Student: The target is the SEC7 domain of Arabidopsis thaliana brefeldin A-inhibited guanine nucleotide-exchange protein 1.

Its sequence: TLEQRRAYKIERQKGVTLFNRKPSKGIEFLISSKKVGNSPDEVVSFLRNTTGLNATMIGDYLGEREDFPMKVMHAYVDSFDFKEMNFGEAIRFFLRGFRLPGEAQKIDRIMEKFAERFCKCNPNSFSSADTAYVLAYSVIMLNTDAHNIMVKEKMTKADFIRNNRGIDDGKDLPEEYLGALYDQVVIN

The starting 81-residue minibinder: MTEDEEIEEDLAEVLDPDASLSEPQRNFILVRYKRIVGMKKLQKLFRKVARAMGSDDLDDDEKDEKLDRRIYKPKFDIVPI

A model of the two together, with the target as the first chain:
């Protein structure tokens, strides 16, 4: 009925509002009230498709170390298809839906899984997922360096290439590859 | 030059306040080496470099904590991509 649909929407919105203050509590409420299914994949669908979710709170939730949020983060990352995307496209596409949390341990968890997923989708790109992780972190730092107005001396293309020496299991990624990535990030 | 000596040179640059490195660059160099050689080896080399650069008033635990803070609690805001 019309009344049942209105009550459903009100309670779902209550869950969204709660998520934006305390993500874990919001997810618990939405599951317990049956507005969101109780599987990691169903929570991923909620996080990716619901308008009005605070991007910083999504990032905070995905970075939580507890068992269920961790399973959600793994499912979230695995829901992306990076096949035949270049690395810069992939990382930008991945991070469009949420803000990376400020805590380094949370960044590590999220970006390690991103690196594994990217390499699974593009198995000939790097010697290992560790290479992809280090390069992803380098891109995040380059973007911050280039676009944070408080940073006075900006990282040059030569700096970026030098900073990434040896990351491919002791070998260098091609300079042309790193140079193109630098341009992609800095020009934004 | 040995692998350890190369790491030590980079660490000295990271610890040099006059080096032409931004805070994101300094952080990345540490994270890179944590990943490549592991935290235990990085701590050992960091202690050596910090002592050589005049941090004699810090014990090993304090040096390890300084390294930990520089890796995990950077003093800059990450900019969204």
């Amino acid at each position: 009925t019309l009344e049942q649909r209105r009550a459903y929407k009100i309670e779902r919105q209550k869950g969204v509002t709660l998520f934006n203050r305390k993500p874990s509590k919001g997810i618990e409420f939405l599951i317990s009230s049956k507005k969101v299914g109780n599987s990691p994949d169903e929570v991923v669908s909620f996080l990716r498709n619901t308008t009005g979710l605070n991007a910083t709170m999504i990032g905070d939730y995905l970075g939580e170390r507890e068992d269920f949020p961790m399973k959600v983060m793994h499912a979230y990352v695995d829901s992306f298809d990076f096949k035949e995307m270049n690395f810069g496209e992939a990382i930008r596409f991945f991070l469009r839906g949420f803000r990376l949390p400020g805590e380094a341990q949370k960044i590590d968890r999220i970006m390690e899984k991103f690196a594994e997923r990217f390499c699974k989708c593009n198995p000939n790109s790097f010697s290992s997922a560790d290479t992809a992780y280090v390069l992803a972190y380098s891109v995040i730092m380059l973007n911050t360096d280039a676009h944070n107005i408080m940073v006075k001396e900006k990282m040059t293309k030569a700096d970026f290439i030098r900073n990434n020496r040896g990351i491919d299991d002791g070998k260098d990624l091609p300079e042309e590859y790193l140079g193109a990535l630098y341009d992609q990030v800095v020009i934004n | 030059m040995t692998e350890d000596e190369e790491i030590e040179e980079d660490l000295a640059e990271v610890l040099d306040p006059d080096a032409s490195l931004s805070e994101p660059q300094r952080n990345f160099i540490l994270v890179r080496y944590k990943r490549i050689v592991g935290m235990k080896k990085l701590q050992k080399l960091f202690r050596k470099v910090a002592r050589a650069m005049g941090s004699d008033d810090l014990d090993d635990d304090e040096k390890d904590e300084k390294l930990d803070r520089r890796i995990y609690k950077p003093k800059f805001d990450i900019v969204p991509i």

What is the site like?

Tutor: It spans helices and loops, mixing nonpolar and charged side chains. All structures and binding effects here are computed, not measured. Each variant is compared with the parent sequence, the best design so far.

Student: What does R35K do in binder helix 2?

Tutor: Predicted affinity is about the same. Lysine preserves arginine's salt bridges to target E112 and D130 and still lies against Y133 and V134, so either cation seems to serve. The parent sequence stays.

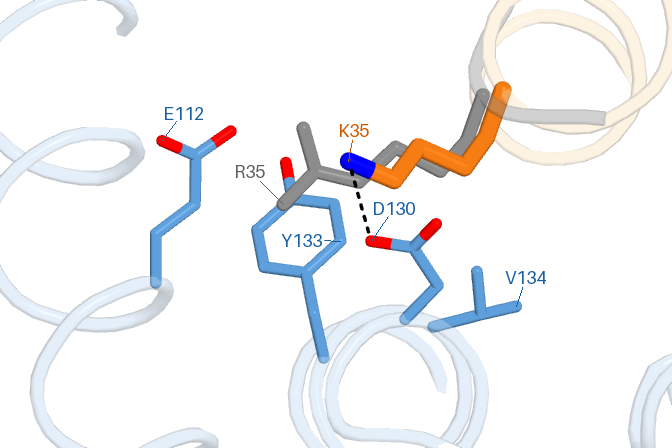
R35K beside target E112, D130, Y133 and V134, with the old side chain gray, the new one orange and target residues blue. These views use one predicted model apiece and draw its polar contacts as dashes; a bond that most other predictions lack is treated as absent in the text.

Student: And N27F in helix 2, with P74A in the C-terminal loop?

Tutor: They draw level in silico and are not kept. Position 27 trades a hydrogen bond to target Y137 for packing against A104, Y137 and M141. Alanine supplies the backbone NH that proline lacks, and position 74 gains a backbone hydrogen bond with target A104.

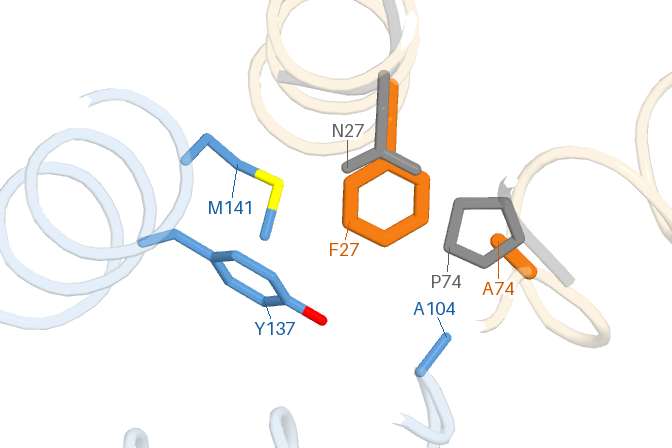
N27F and P74A with target A104, Y137 and M141.

Student: What about R35K with I81L, at the C-terminus?

Tutor: This variant is predicted to bind better, and both substitutions carry forward. Isoleucine touches target R92, I140 and N143; leucine reaches the nonpolar I91, L95 and V139, while its backbone hydrogen-bonds to R92. Since R35K alone changes little, leucine's fit probably explains the gain.

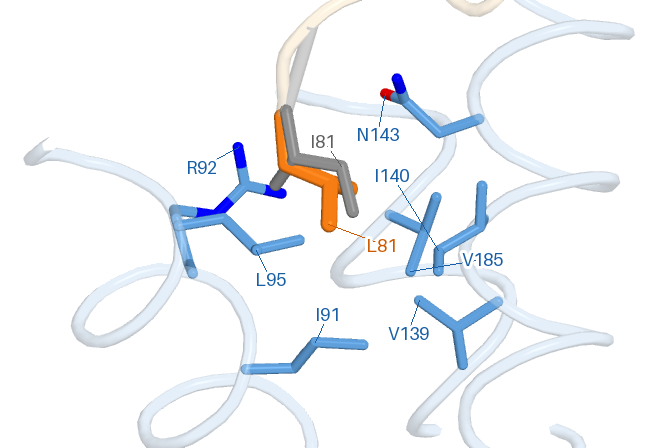
I81L among target I91, R92, L95 and V139.

Student: How do N27F and P74A fare on this parent sequence?

Tutor: Again the prediction hardly moves, and neither is kept. The ring replaces the hydrogen bond to target Y137, and alanine pairs with target A104. Binder K75 gains a salt bridge to target E103, but packing lost elsewhere may offset it.

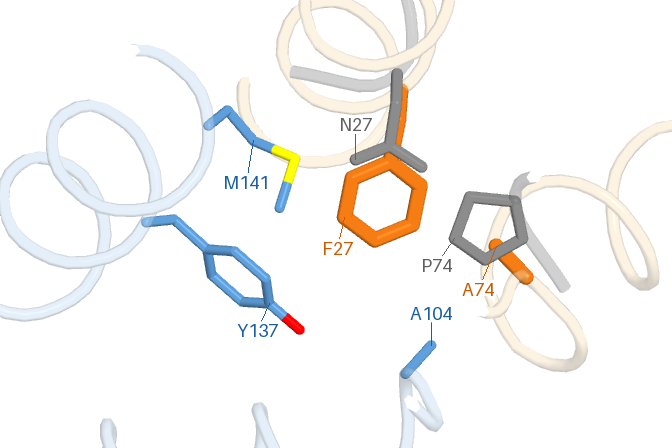
N27F and P74A near target A104, Y137 and M141.

Student: Suppose N27F comes with S20K, in the loop before helix 2?

Tutor: That pair underperforms in silico. Hydrogen bonds to target E153 and Y137 disappear, and the lysine only grazes E153. Binder R32 also loses its bond to the backbone of target N163. Neither substitution can be blamed alone.

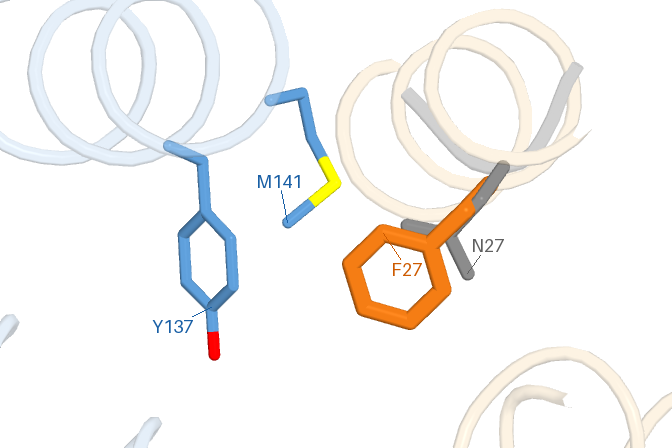
N27F against target Y137 and M141.

Student: What of E3I in helix 1, L21M in the following loop and Q25S in helix 2?

Tutor: Predicted binding is essentially unchanged, so the parent sequence stands. Position 3 has no stable target contact, and either residue at 21 only brushes target E153. The shorter serine gives up glutamine's packing against target M155, with no evident net cost.

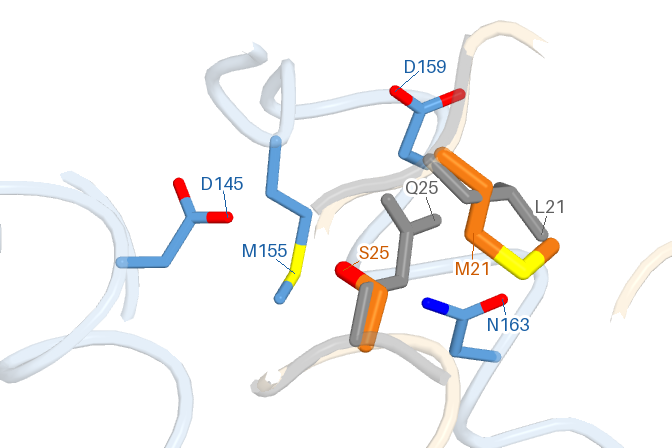
Q25S and L21M with target D145, M155, D159 and N163.

Student: And K35Y?

Tutor: It ties in the prediction and is not adopted. Tyrosine loses the salt bridge to target D130 but still rests on Y133 and V134, suggesting that aromatic packing can stand in for charge here.

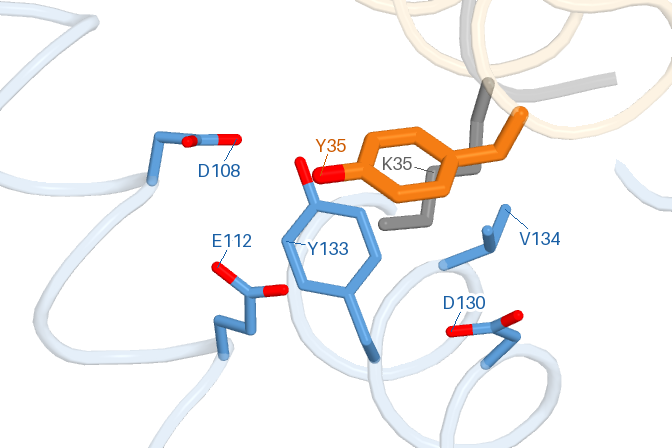
K35Y near target D130, Y133 and V134.

Student: What happens with L21R and K35V?

Tutor: Predicted affinity is far lower, and the binder has no reliable placement. Short, branched valine suits helices poorly and cannot replace lysine's salt bridge to target D130, but L21R could also be responsible.

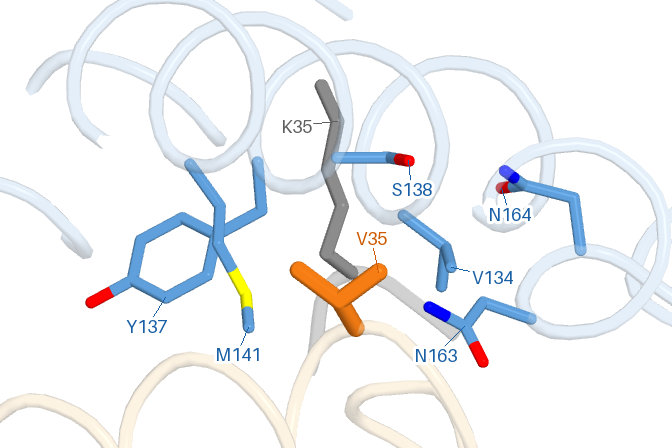
K35V, with the old binder laid onto the new pose, near target V134, Y137 and M141.

Student: What does P74A do alone?

Tutor: It comes out far behind in the prediction, with no trustworthy pose. The contacts do not explain this: the proline makes no lasting target contact, and the same substitution is tolerated alongside N27F.

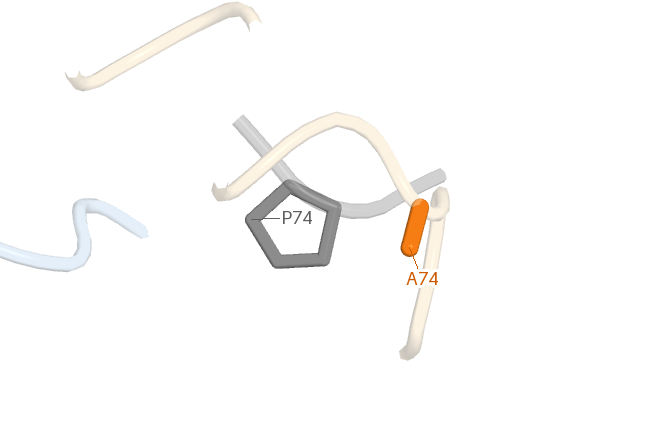
P74A, with no target residue close enough to draw.

Student: How about Q25Y, with I78T and P80Q in the C-terminal loop?

Tutor: Together they are predicted to impair binding. Tyrosine adds hydrogen bonding to target S138 and packing against L142 and F160, while glutamine bonds to the target backbone at L95, F98 and L100. Polar threonine, however, largely loses isoleucine's contact with target M141. That and losses elsewhere may outweigh the additions.

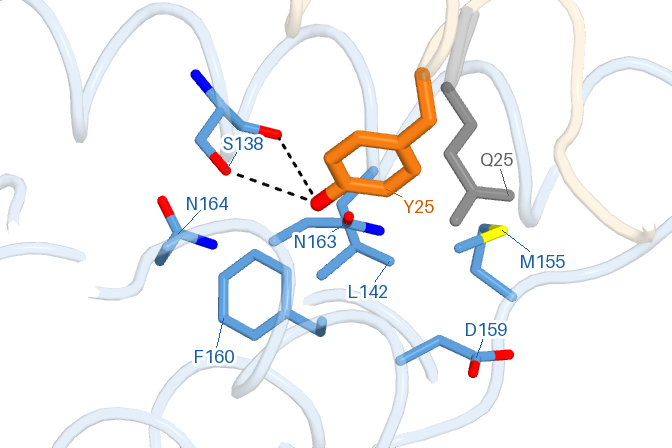
Q25Y among target S138, L142, M155 and F160.

Student: And P24M in helix 2, with I78F and L81Q?

Tutor: This variant underperforms badly in silico. Methionine retains most of proline's contacts, and phenylalanine reaches target I107, Y137 and I140. Glutamine loses leucine's hold on target I91, L95 and V139. A polar residue at that greasy patch is a plausible cause, though it is not isolated.

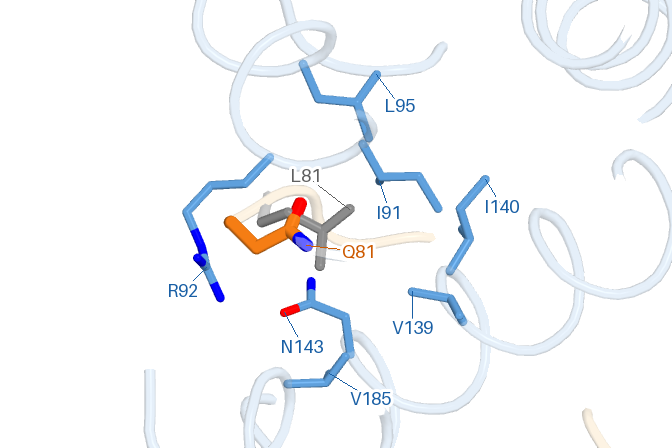
L81Q near target I91, L95, V139 and N143.

Student: What about L81F?

Tutor: Predicted affinity holds steady, so leucine stays. Phenylalanine keeps the backbone bond to target R92 and covers L95, V139 and I140, consistent with a patch that accepts different large hydrophobic groups.

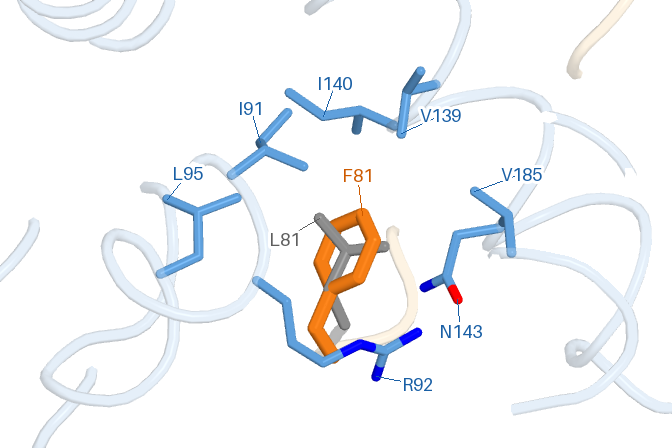
L81F among target R92, L95, V139 and I140.

Student: What follows from D10E in helix 1 and R32Q in helix 2?

Tutor: The pair is predicted to bind far worse, and its position on the target is uncertain. In the parent sequence, D10 forms salt bridges with target R162 and R165, while R32 bonds to the target backbone at N163 and R165. Lengthening the acid or removing the cation might upset this network.

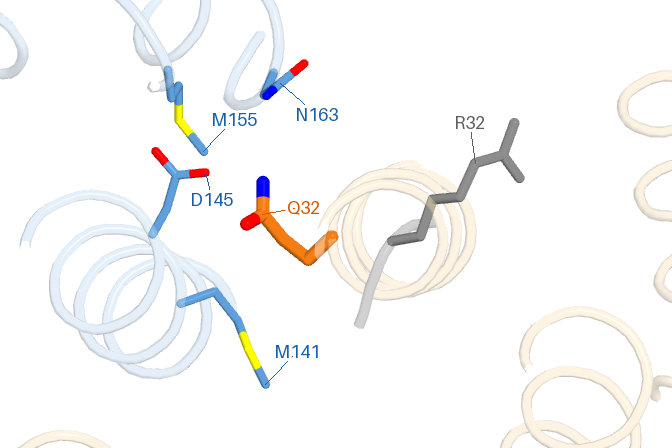
R32Q, with the old binder laid onto the new pose, near target M141, D145, M155 and N163.

Student: And S20K and P74A, with K34R in helix 2?

Tutor: They come out slightly ahead in the prediction, and all three enter the parent sequence. Where lysine 34 scarcely reaches target D108, arginine's broad guanidinium forms a salt bridge to it and a hydrogen bond to Y133. Binder K20 lies against target E153 in place of serine's hydrogen bond, and binder A74 pairs with the backbone of target A104. The credit cannot be divided.

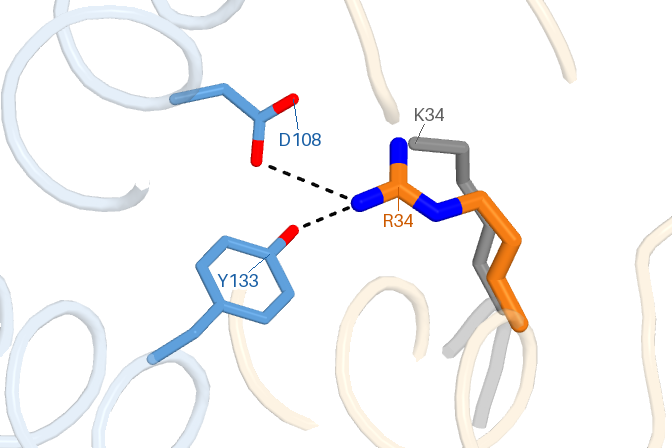
K34R with target D108 and Y133.

Student: What do E6D and D10Q do in helix 1?

Tutor: Predicted affinity is much lower. The shorter acid at 6 still pairs with target R165, but neutral glutamine exchanges the salt bridges to target R162 and R165 for a hydrogen bond to N163. Lost charge at 10 is the likelier cause, though both changed together.

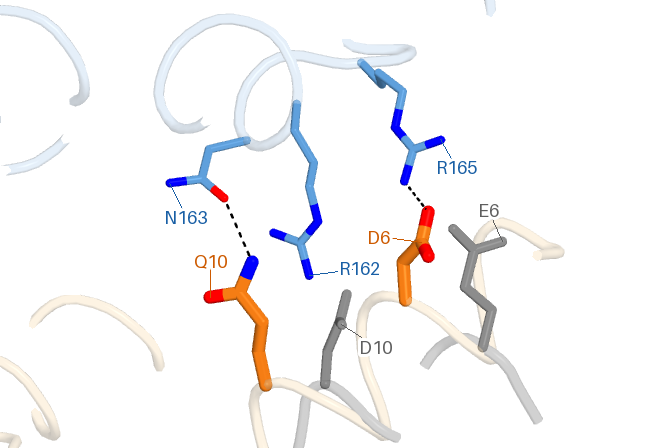
D10Q and E6D with target R162, N163 and R165.

Student: And R32K?

Tutor: It outperforms the parent sequence in silico and is kept. Lysine retains contact with target I167, adds V134, and bonds to the backbone of N163 instead of R165. It remains near the positive charge of target R165, so the benefit may come from a slimmer side chain fitting better.

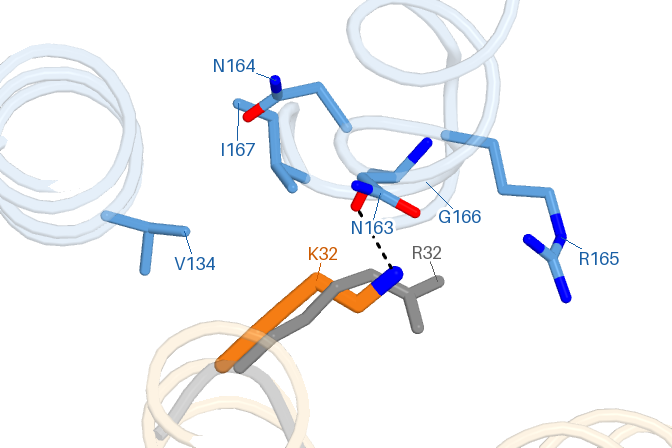
R32K among target V134, N163, R165 and I167.

Student: How about N27H, with F76L in the C-terminal loop?

Tutor: The prediction shows no real difference, and neither is adopted. Histidine preserves asparagine's hydrogen bond to target Y137. Leucine, like phenylalanine, touches target M141 and pairs with the backbone of G102, so both appear to do the same jobs.

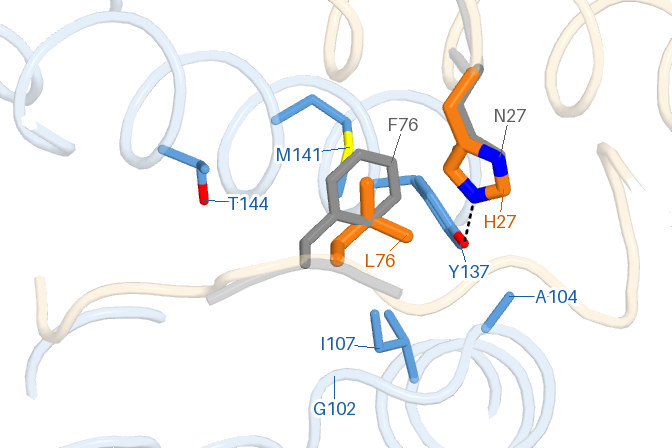
N27H and F76L with target G102, Y137 and M141.

Student: What about K20H, K32F and I78L?

Tutor: They are predicted to impair binding severely, leaving no dependable pose. Phenylalanine cannot make lysine's hydrogen bond to target N163, and leucine may fit differently where isoleucine meets target L100, I107 and I140. Binder K20 has little contact to lose, but the cause remains unresolved.

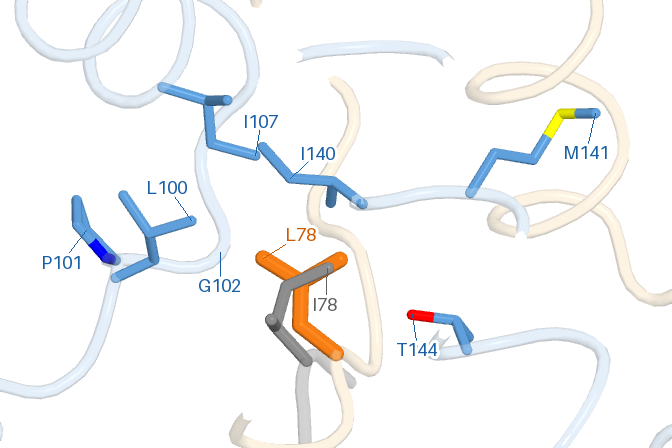
I78L near target L100, I107 and I140.

Student: Which design is best overall?

Tutor: The one carrying S20K, R32K, K34R, R35K, P74A and I81L. It is predicted to bind far better than the start, with a confidently modelled interface.

Its sequence: MTEDEEIEEDLAEVLDPDAKLSEPQRNFILVKYRKIVGMKKLQKLFRKVARAMGSDDLDDDEKDEKLDRRIYKAKFDIVPL

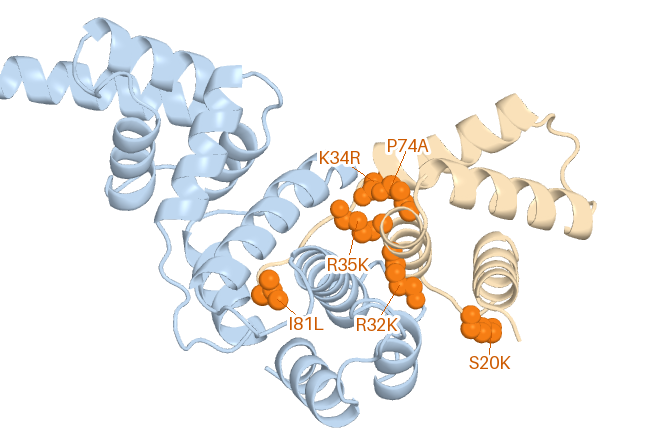
The whole final complex, with the target pale blue, the binder pale orange and side chains that differ from the start as orange spheres.

Student: So what does this target want from a binder?

Tutor: The predictions favor acids in helix 1, especially aspartate at 10, facing target R162 and R165. Along helix 2, binder P24, F28 and V31 provide nonpolar packing around target Y137 and M141, although 28 and 31 are never varied. Lysine is favored at 32, and arginine at 34 complements target D108. Position 35 accepts lysine, arginine or tyrosine.

In the C-terminal loop, the favored design pairs its backbone with target G102 and A104, keeps isoleucine at 78 and ends in leucine, with phenylalanine a comparable choice. The predictions argue against P74A alone. Less certainly, because these come in combinations, they disfavor polar residues at 78 or 81, neutral ones at 10 or 32, and valine at 35.